# Fitting an antibody to ferrous iron transport protein A

The binder covers a patch of ferrous iron transport protein A, from Alphaproteobacteria, where a loop carrying proline and methionine runs between two strands. Arginines and acidic residues border these nonpolar side chains.

Target sequence: MTMDVSLQDMKPGDSARVVGFAKGERDYRQRLLAMGLTPGAEFSVTRVAPMGDPVEITVRNFTLTLRKAEAAILRAKRT

Starting antibody Fv: VH: EVQLLESGGGLVQPGGSLRLSCAASGFTFSSYYMAWVRQAPGKGLEWVSLLSPEGDYKYYADSVKGRFTISRDNSKNTLFLQMNRLRVEDTAVYFCVRYNEGLGKGADLWGRGTLVTVSS VL: DIQMTQSPSTLSASVGDRVTMTCRASQTIFDDLAWYQQKPGKAPKLLIYQASKLASGIPSRFSGSGSGTEFTLTISSLQPDDVATYYCQQIGLDFTFGLGTKVEIK

The prefixes H: and L: mark the binder's heavy and light chains, and unprefixed residues belong to the target. Numbering is sequential along each chain rather than by an antibody scheme. All structures and binding outcomes here are computed, and only experiments could confirm them. Each step alters the running best, which is initially the starting design.

## Step 1: H:Tyr33 to Asn, L:Asp31 to Glu

H:Tyr33 hydrogen-bonds to the Pro50 backbone and rests against Met51, while L:Asp31 forms a salt bridge with Arg67. Do these substitutions make the association less stable?

Result: Yes, it is predicted to become less stable. H:Asn33 keeps only the Met51 contact, and L:Glu31 has no steady partner. Changed side-chain reach probably spoils both polar interactions.

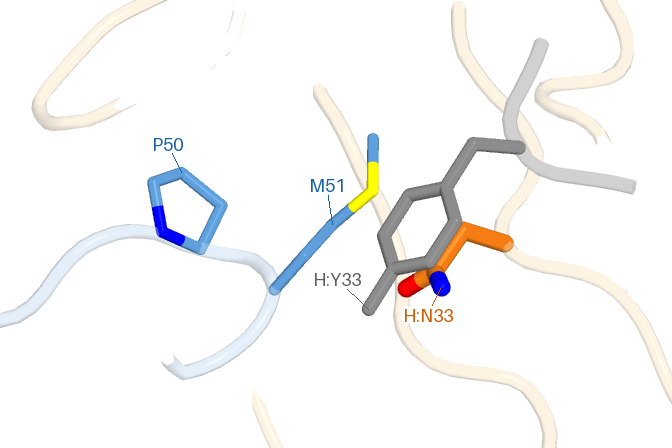
H:Tyr33 to Asn near Pro50 and Met51, with the old side chain gray, the new one orange and target residues blue. Here and below, any dashes link polar atoms that lie close in one sampled model; a bond that most other predictions lack is treated as absent in the text.

## Step 2: L:Asp94 to Tyr

L:Asp94 forms a salt bridge with Arg47. Would you expect tyrosine to loosen the binder's hold?

Result: Yes, the modelled hold loosens greatly. No reliable bound arrangement emerges, so the cause could be the lost charge, the bulky ring or both.

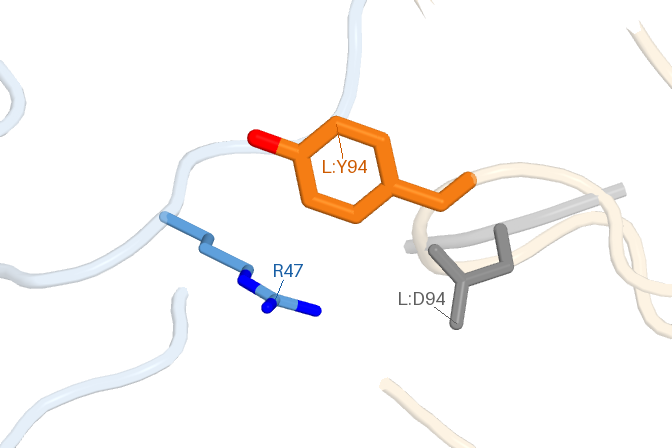
L:Asp94 to Tyr beside Arg47.

## Step 3: H:Tyr59 to Phe, L:Thr28 to Val, L:Leu93 to Ser

H:Tyr59 touches Pro50, L:Thr28 grazes Thr65, and L:Leu93 lies against Arg47, Ala49, Pro54 and Glu56. Is this combination an upgrade?

Result: No, it is a large predicted downgrade, and the binder cannot be placed with confidence. Shrinking the well-packed leucine to a polar serine is the likeliest cause, though it is not tested alone.

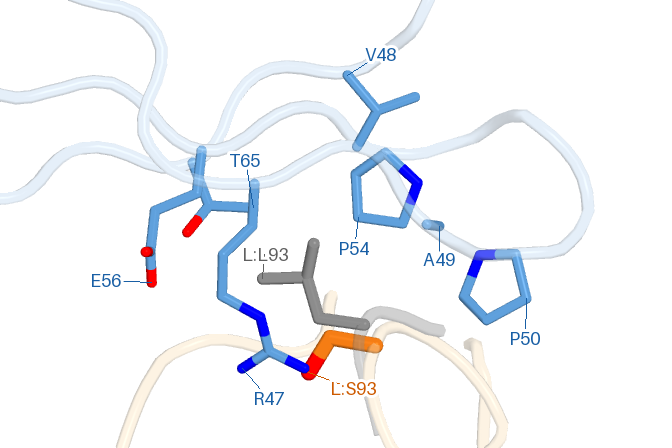
L:Leu93 to Ser, laid onto the earlier design's pose, near Arg47, Ala49, Pro54 and Glu56.

## Step 4: H:Tyr57 to Arg, L:Leu93 to Trp

H:Tyr57 has no steady target contact, while L:Leu93 sits among Arg47, Ala49, Pro54 and Glu56. Do these substitutions compromise recognition?

Result: No, predicted recognition improves, and this becomes the running best. L:Trp93 keeps leucine's partners and adds Val48 and Val55, while H:Arg57 brushes Pro50. The broad ring may outweigh the loss of the L:Asp94 bridge to Arg47 and the L:Phe30 contact with Leu66.

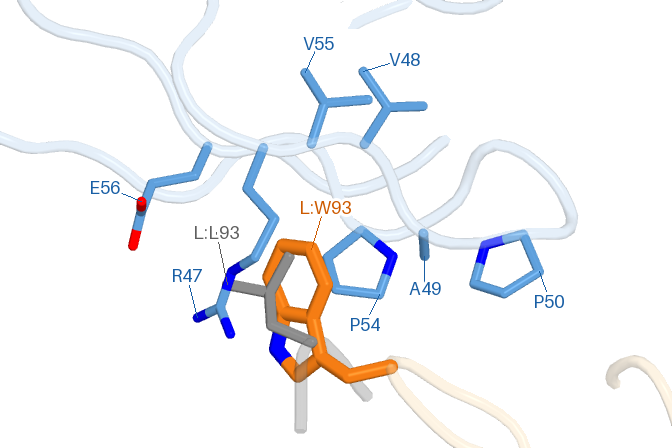
L:Leu93 to Trp with Arg47, Val48, Ala49, Pro54, Val55 and Glu56.

## Step 5: H:Tyr33 to Lys, L:Phe30 to Leu, L:Phe95 to Ser

H:Tyr33 and L:Phe95 both engage Pro50 and Met51, and L:Phe30 covers Thr65 and Arg67. Is this variant predicted to bind more strongly?

Result: No, it is predicted to bind more weakly. H:Lys33 loses the Pro50 hydrogen bond, L:Leu30 keeps only Arg67, and L:Ser95 disengages. Removing the aromatic rings probably costs more than a new bridge from H:Lys105 to Asp53 returns.

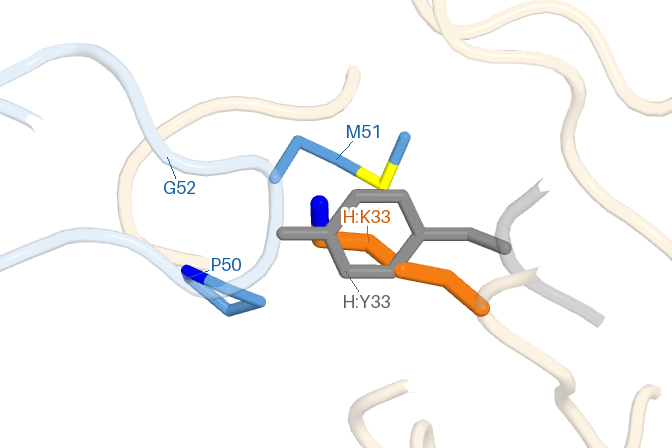
H:Tyr33 to Lys beside Pro50, Met51 and Gly52.

## Step 6: H:Lys105 to Met, L:Asp32 to Glu, L:Trp93 to Tyr

H:Lys105 touches Met51 and hydrogen-bonds to the Asp53 backbone. L:Asp32 pairs with Arg67, and L:Trp93 spans Arg47–Ala49 and Pro54–Glu56. True or false: this variant binds less tightly than the running best.

Result: True, computed binding is far less tight. With no dependable bound structure, contacts cannot show which substitution is responsible.

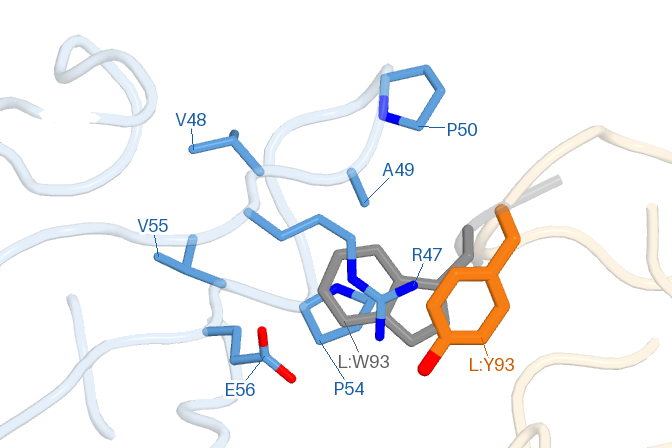
L:Trp93 to Tyr, laid onto the earlier design's pose, near Arg47–Pro50 and Pro54–Glu56.

## Step 7: H:Glu101 to Arg, L:Asp32 to His, L:Phe95 to Tyr

H:Glu101 touches Met51, L:Asp32 pairs with Arg67, and L:Phe95 meets Pro50 and Met51. Do these substitutions make the association less stable?

Result: Yes, predicted stability falls. L:His32 trades the salt bridge for a hydrogen bond to Asp53, H:Arg101 disengages, and L:Tyr95 keeps only Pro50. Although H:Leu103 gains contacts, H:Tyr99 and H:Lys105 also leave Met51, so poorer coverage of that methionine may contribute.

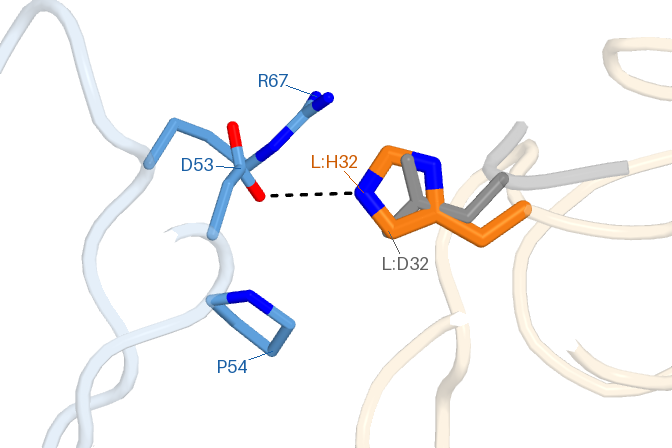
L:Asp32 to His among Asp53, Pro54 and Arg67.

## Step 8: L:Asp32 to Gln, L:Trp93 to Gln

L:Asp32 bridges to Arg67 near the like-charged Asp53, and L:Trp93 covers both sides of the target loop. Would you expect glutamines to loosen the hold?

Result: Yes, the predicted hold loosens sharply, leaving no trustworthy placement. A flexible amide probably replaces the broad ring poorly, and the lost charge may also count.

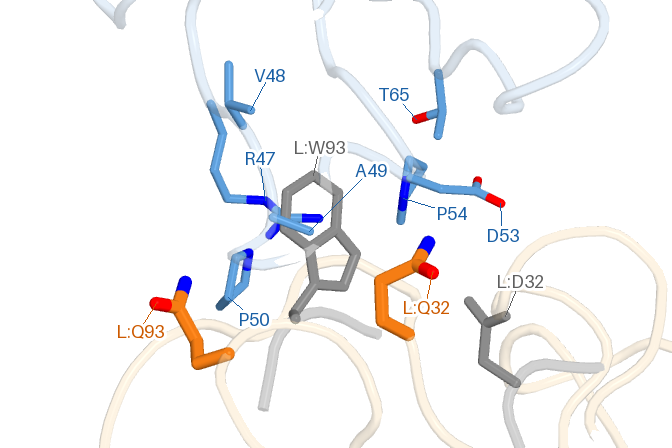
L:Trp93 to Gln and L:Asp32 to Gln near Arg47–Pro50, Asp53 and Pro54.

## Step 9: H:Ser52 to Arg

H:Ser52 makes no lasting contact with the target. Is arginine an upgrade?

Result: Yes, a predicted upgrade, and it joins the running best. H:Arg52 forms a salt bridge with Asp9, while H:Arg57 now lies against Asp9 and hydrogen-bonds to the Gln8 and Asp9 backbone. The long, positive side chain apparently reaches an acidic patch that serine cannot, helping its neighbour settle there.

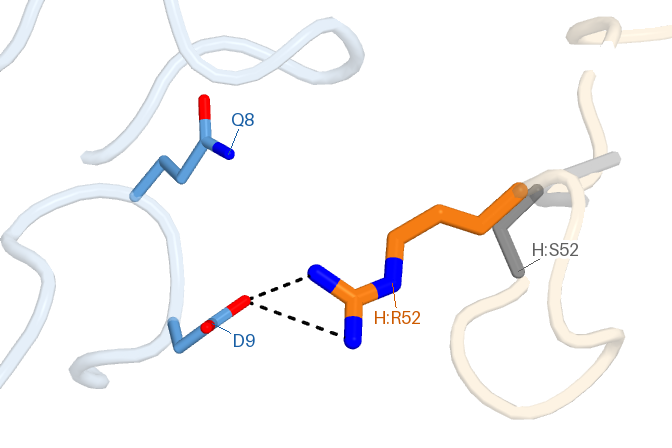
H:Ser52 to Arg beside Gln8 and Asp9.

## Step 10: L:Gly92 to Asp, L:Phe95 to Ile

L:Gly92 skims Ala49, Pro50, Asp53 and Pro54, while L:Phe95 rests on Pro50 and Met51. Does this pair compromise recognition?

Result: No, modelled recognition is about the same, and the running best stays. L:Ile95 only grazes Pro50, but L:Asp92 meets Pro54 and L:Ile91 reaches Met51. These gains and losses may cancel.

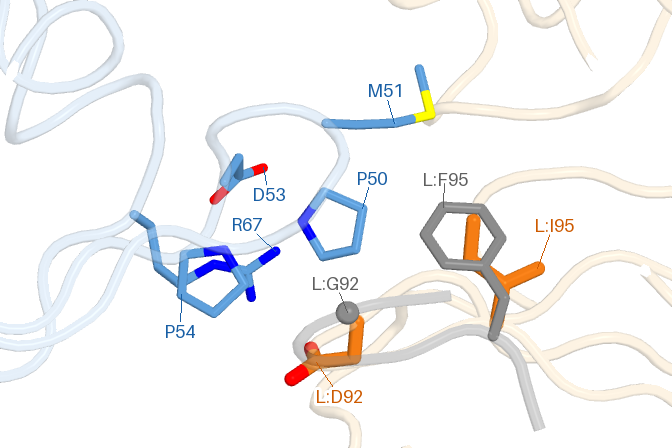
L:Gly92 to Asp and L:Phe95 to Ile with Pro50, Met51, Asp53 and Pro54.

## Step 11: H:Arg57 to Tyr, L:Trp93 to Leu

H:Arg57 hydrogen-bonds to the backbone of Gln8, Asp9 and Met10, and L:Trp93 spans Arg47–Ala49 and Pro54–Glu56. True or false: restoring the starting residues gives less tight binding than the running best.

Result: True, binding is predicted to be less tight. H:Tyr57 disengages, H:Arg52 loses Asp9, and L:Leu93 misses Val48 and Val55. Salt bridges from L:Asp31 and L:Asp94 return but seemingly cannot compensate. The two arginines may support each other.

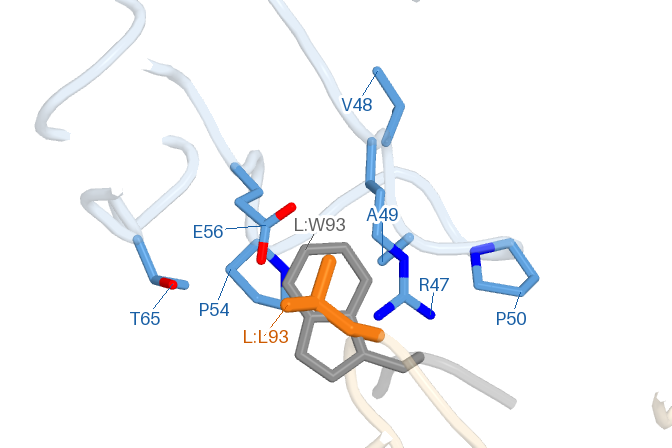
L:Trp93 to Leu near Arg47, Val48, Ala49, Pro54 and Glu56.

## Step 12: H:Lys105 to Gly, L:Asp32 to Leu, L:Ile91 to His

H:Lys105 pairs with Asp53 but lies near Arg67, and L:Asp32 does the reverse. L:Ile91 has no steady partner. Is this variant predicted to bind more strongly?

Result: Yes, stronger binding is predicted, and all three substitutions enter the running best. L:Leu32 nestles against Asp53 and Arg67, and L:Asp31 regains its Arg67 bridge. H:Gly105 just brushes Met51, as L:His91 does Asp53. Each removed charge faced repulsion as well as attraction, so neutral packing may suit this spot, though no substitution can be credited alone.

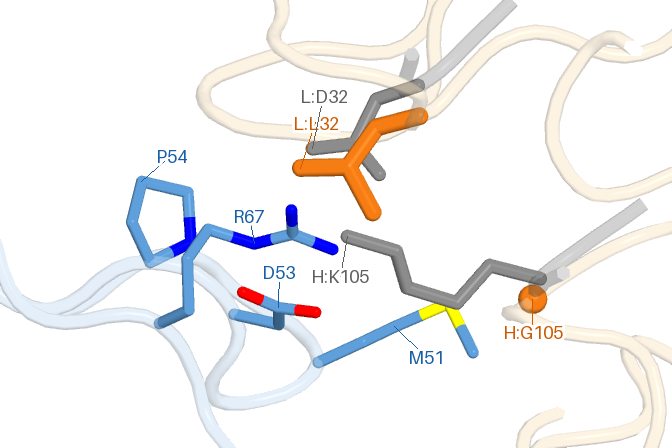
L:Asp32 to Leu and H:Lys105 to Gly with Met51, Asp53, Pro54 and Arg67.

## Step 13: H:Tyr33 to Asp, L:Leu32 to Ala, L:Gly92 to Pro

H:Tyr33 touches Met51, L:Leu32 meets Asp53 and Arg67, and L:Gly92 skims the target loop. Do these substitutions make the association less stable?

Result: Yes, the computed association is much less stable. H:Asp33 retains Met51 and L:Pro92 meets Pro54, but L:Ala32 loses contact. The H:Arg52 bridge and the H:Arg57 bonds to Gln8 and Asp9 also vanish, suggesting that the binder shifts.

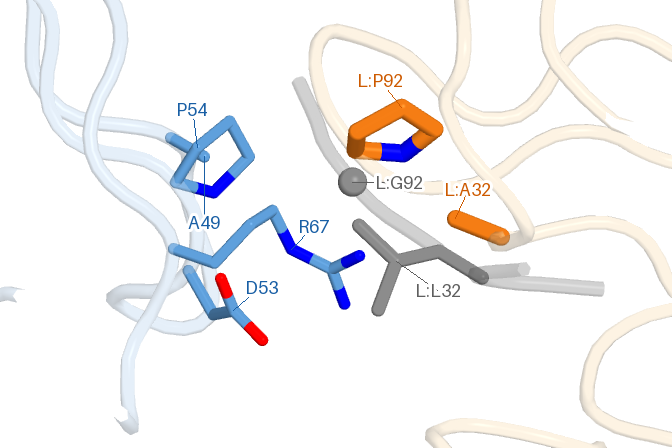
L:Gly92 to Pro and L:Leu32 to Ala near Ala49, Asp53, Pro54 and Arg67.

## Step 14: H:Arg52 to His, L:Gly92 to Asp, L:Phe95 to Leu

H:Arg52 pairs with Asp9, L:Gly92 grazes the loop, and L:Phe95 covers Pro50 and Met51. Would you expect these substitutions to loosen the hold?

Result: Yes, the modelled hold becomes far looser. H:His52 disengages and H:Arg57 loses Asp9 and Met10, while L:Asp92 meets Pro54 and L:Leu95 hardly reaches Met51. Similar light-chain changes are tolerated in step 10, making the lost arginine the leading suspect.

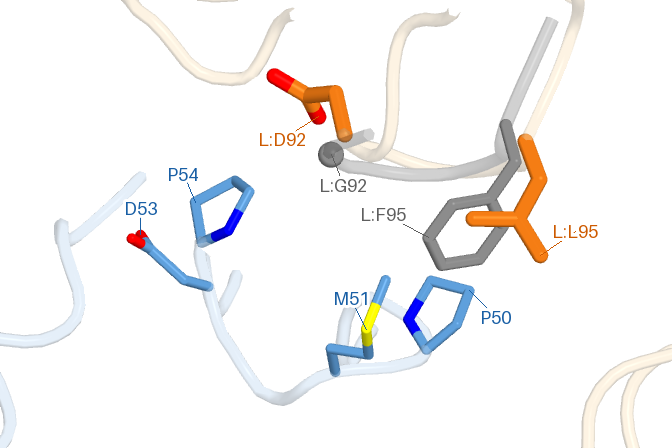
L:Gly92 to Asp and L:Phe95 to Leu beside Pro50, Met51, Asp53 and Pro54.

## Step 15: L:Trp93 to Leu

L:Trp93 lies across Arg47, Val48, Ala49, Pro54, Val55 and Glu56. Is leucine alone an upgrade?

Result: No, it is a large predicted downgrade. L:Leu93 gives up Val48, Val55 and Glu56, and L:Leu32 loses Arg67. Arg47 gains a hydrogen bond from the L:Leu93 backbone and a bridge from L:Asp94, yet this isolated substitution suggests that tryptophan's coverage is worth much more.

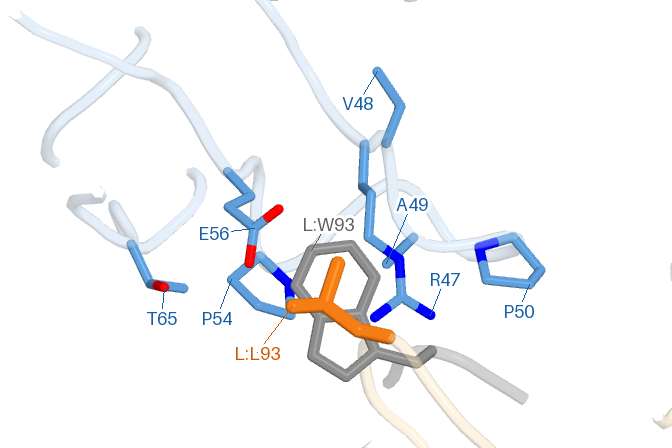
L:Trp93 to Leu with Arg47–Pro50, Pro54, Glu56 and Thr65.

## Step 16: H:Glu101 to Tyr, L:Leu32 to Tyr, L:Gly92 to Ala

H:Glu101 now pairs with Lys68, L:Leu32 touches Asp53 and Arg67, and L:Gly92 skims the loop. Do these substitutions compromise recognition?

Result: Yes, predicted recognition is severely compromised. H:Tyr101 contacts Met51, Asp53 and Lys68, L:Tyr32 hydrogen-bonds to Asp53 and Arg67, and L:Ala92 still only grazes the loop. Losing the Lys68 bridge and the H:Arg57 bond to Gln8 may matter, but the contacts do not explain so large a drop.

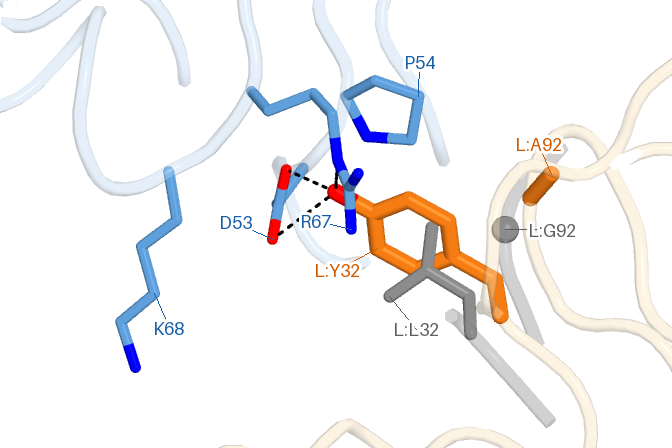
L:Leu32 to Tyr and L:Gly92 to Ala near Asp53, Pro54, Arg67 and Lys68.

## Step 17: H:Tyr33 to Gly, L:Leu32 to Arg

H:Tyr33 rests on Met51, and L:Leu32 on Asp53 and Arg67. Is this variant predicted to bind more strongly?

Result: No, it is expected to bind far more weakly. H:Gly33 loses Met51, while L:Arg32 touches Pro54 and brings positive charge close to Arg67. Lost packing and repulsion are both plausible causes.

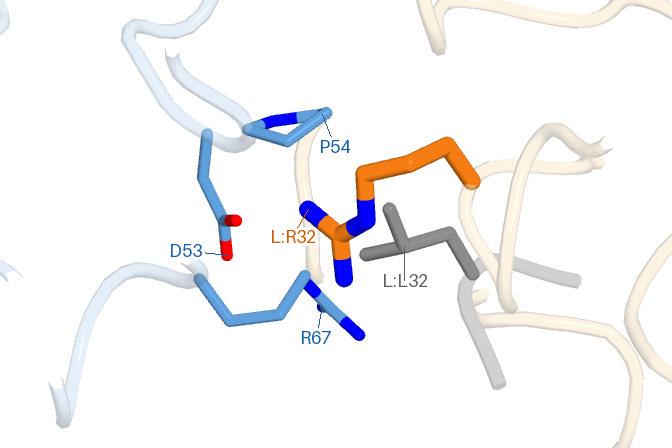
L:Leu32 to Arg among Asp53, Pro54 and Arg67.

## Step 18: H:Arg57 to Asn, H:Tyr59 to Met, L:Trp93 to Phe

H:Arg57 bonds to the Gln8–Met10 backbone, H:Tyr59 touches Pro50, and L:Trp93 covers both sides of the loop. True or false: this variant binds less tightly than the running best.

Result: True, computed binding is less tight. H:Met59 keeps Pro50, and L:Phe93 keeps tryptophan's partners and adds Thr65. The shorter H:Asn57 loses the backbone bonds, the most visible explanation, although the smaller ring may contribute.

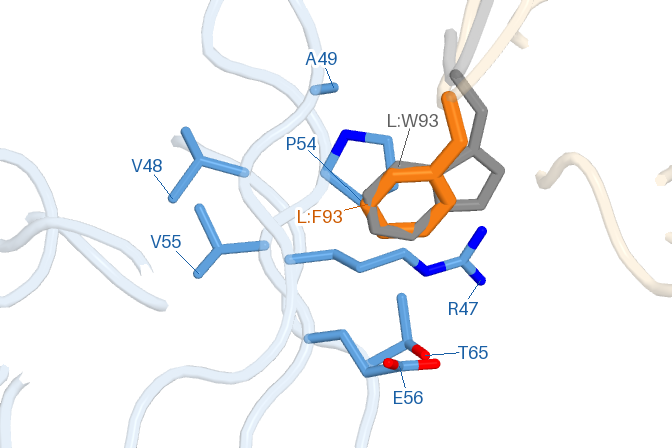
L:Trp93 to Phe with Arg47–Ala49, Pro54–Glu56 and Thr65.

## The final design and what the target wants

The overall best comes from step 12. It carries H:Ser52 to Arg, H:Tyr57 to Arg, H:Lys105 to Gly, L:Asp32 to Leu, L:Ile91 to His and L:Leu93 to Trp. It is predicted to bind far better than the start, with moderate confidence in the modelled interface.

Final sequences: VH: EVQLLESGGGLVQPGGSLRLSCAASGFTFSSYYMAWVRQAPGKGLEWVSLLRPEGDRKYYADSVKGRFTISRDNSKNTLFLQMNRLRVEDTAVYFCVRYNEGLGGGADLWGRGTLVTVSS VL: DIQMTQSPSTLSASVGDRVTMTCRASQTIFDLLAWYQQKPGKAPKLLIYQASKLASGIPSRFSGSGSGTEFTLTISSLQPDDVATYYCQQHGWDFTFGLGTKVEIK

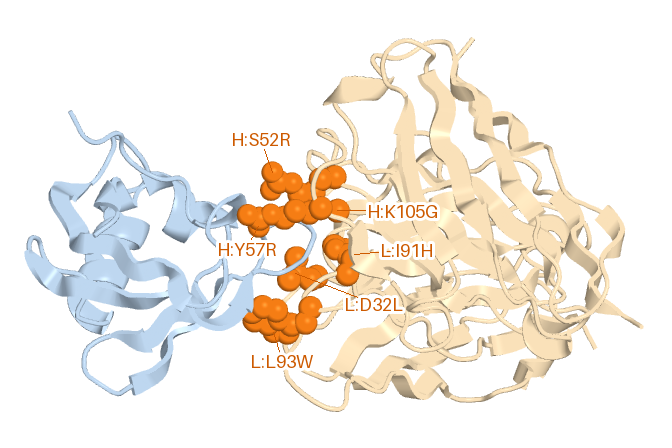
The whole final complex, with the target pale blue, the binder pale orange and side chains that differ from the start as orange spheres.

The predictions favor a broad aromatic ring across Arg47–Ala49 and Pro54–Glu56, supplied by L:Trp93, and a long, positive side chain facing Asp9, supplied by H:Arg52. Single substitutions support both choices. H:Arg57 appears to reinforce the second by bonding to the Gln8–Met10 backbone.

Less directly, they favor aromatic packing around Pro50 and Met51 from H:Tyr33, H:Tyr59, H:Tyr99 and L:Phe95, though one variant tolerates isoleucine at the last position. Beside Asp53 and Arg67, they favor the neutral, medium-sized L:Leu32 together with H:Gly105. L:Phe30 adds packing nearby, while the acidic L:Asp31 and H:Glu101 pair with Arg67 and Lys68 respectively.

The predictions disfavor variants that shrink L:Trp93, shorten either new arginine, remove the H:Tyr33 ring or replace L:Leu32 with a tiny, bulky or positive residue. They also discourage judging a substitution by its new hydrogen bonds and salt bridges alone, since several variants gain these and still fare worse.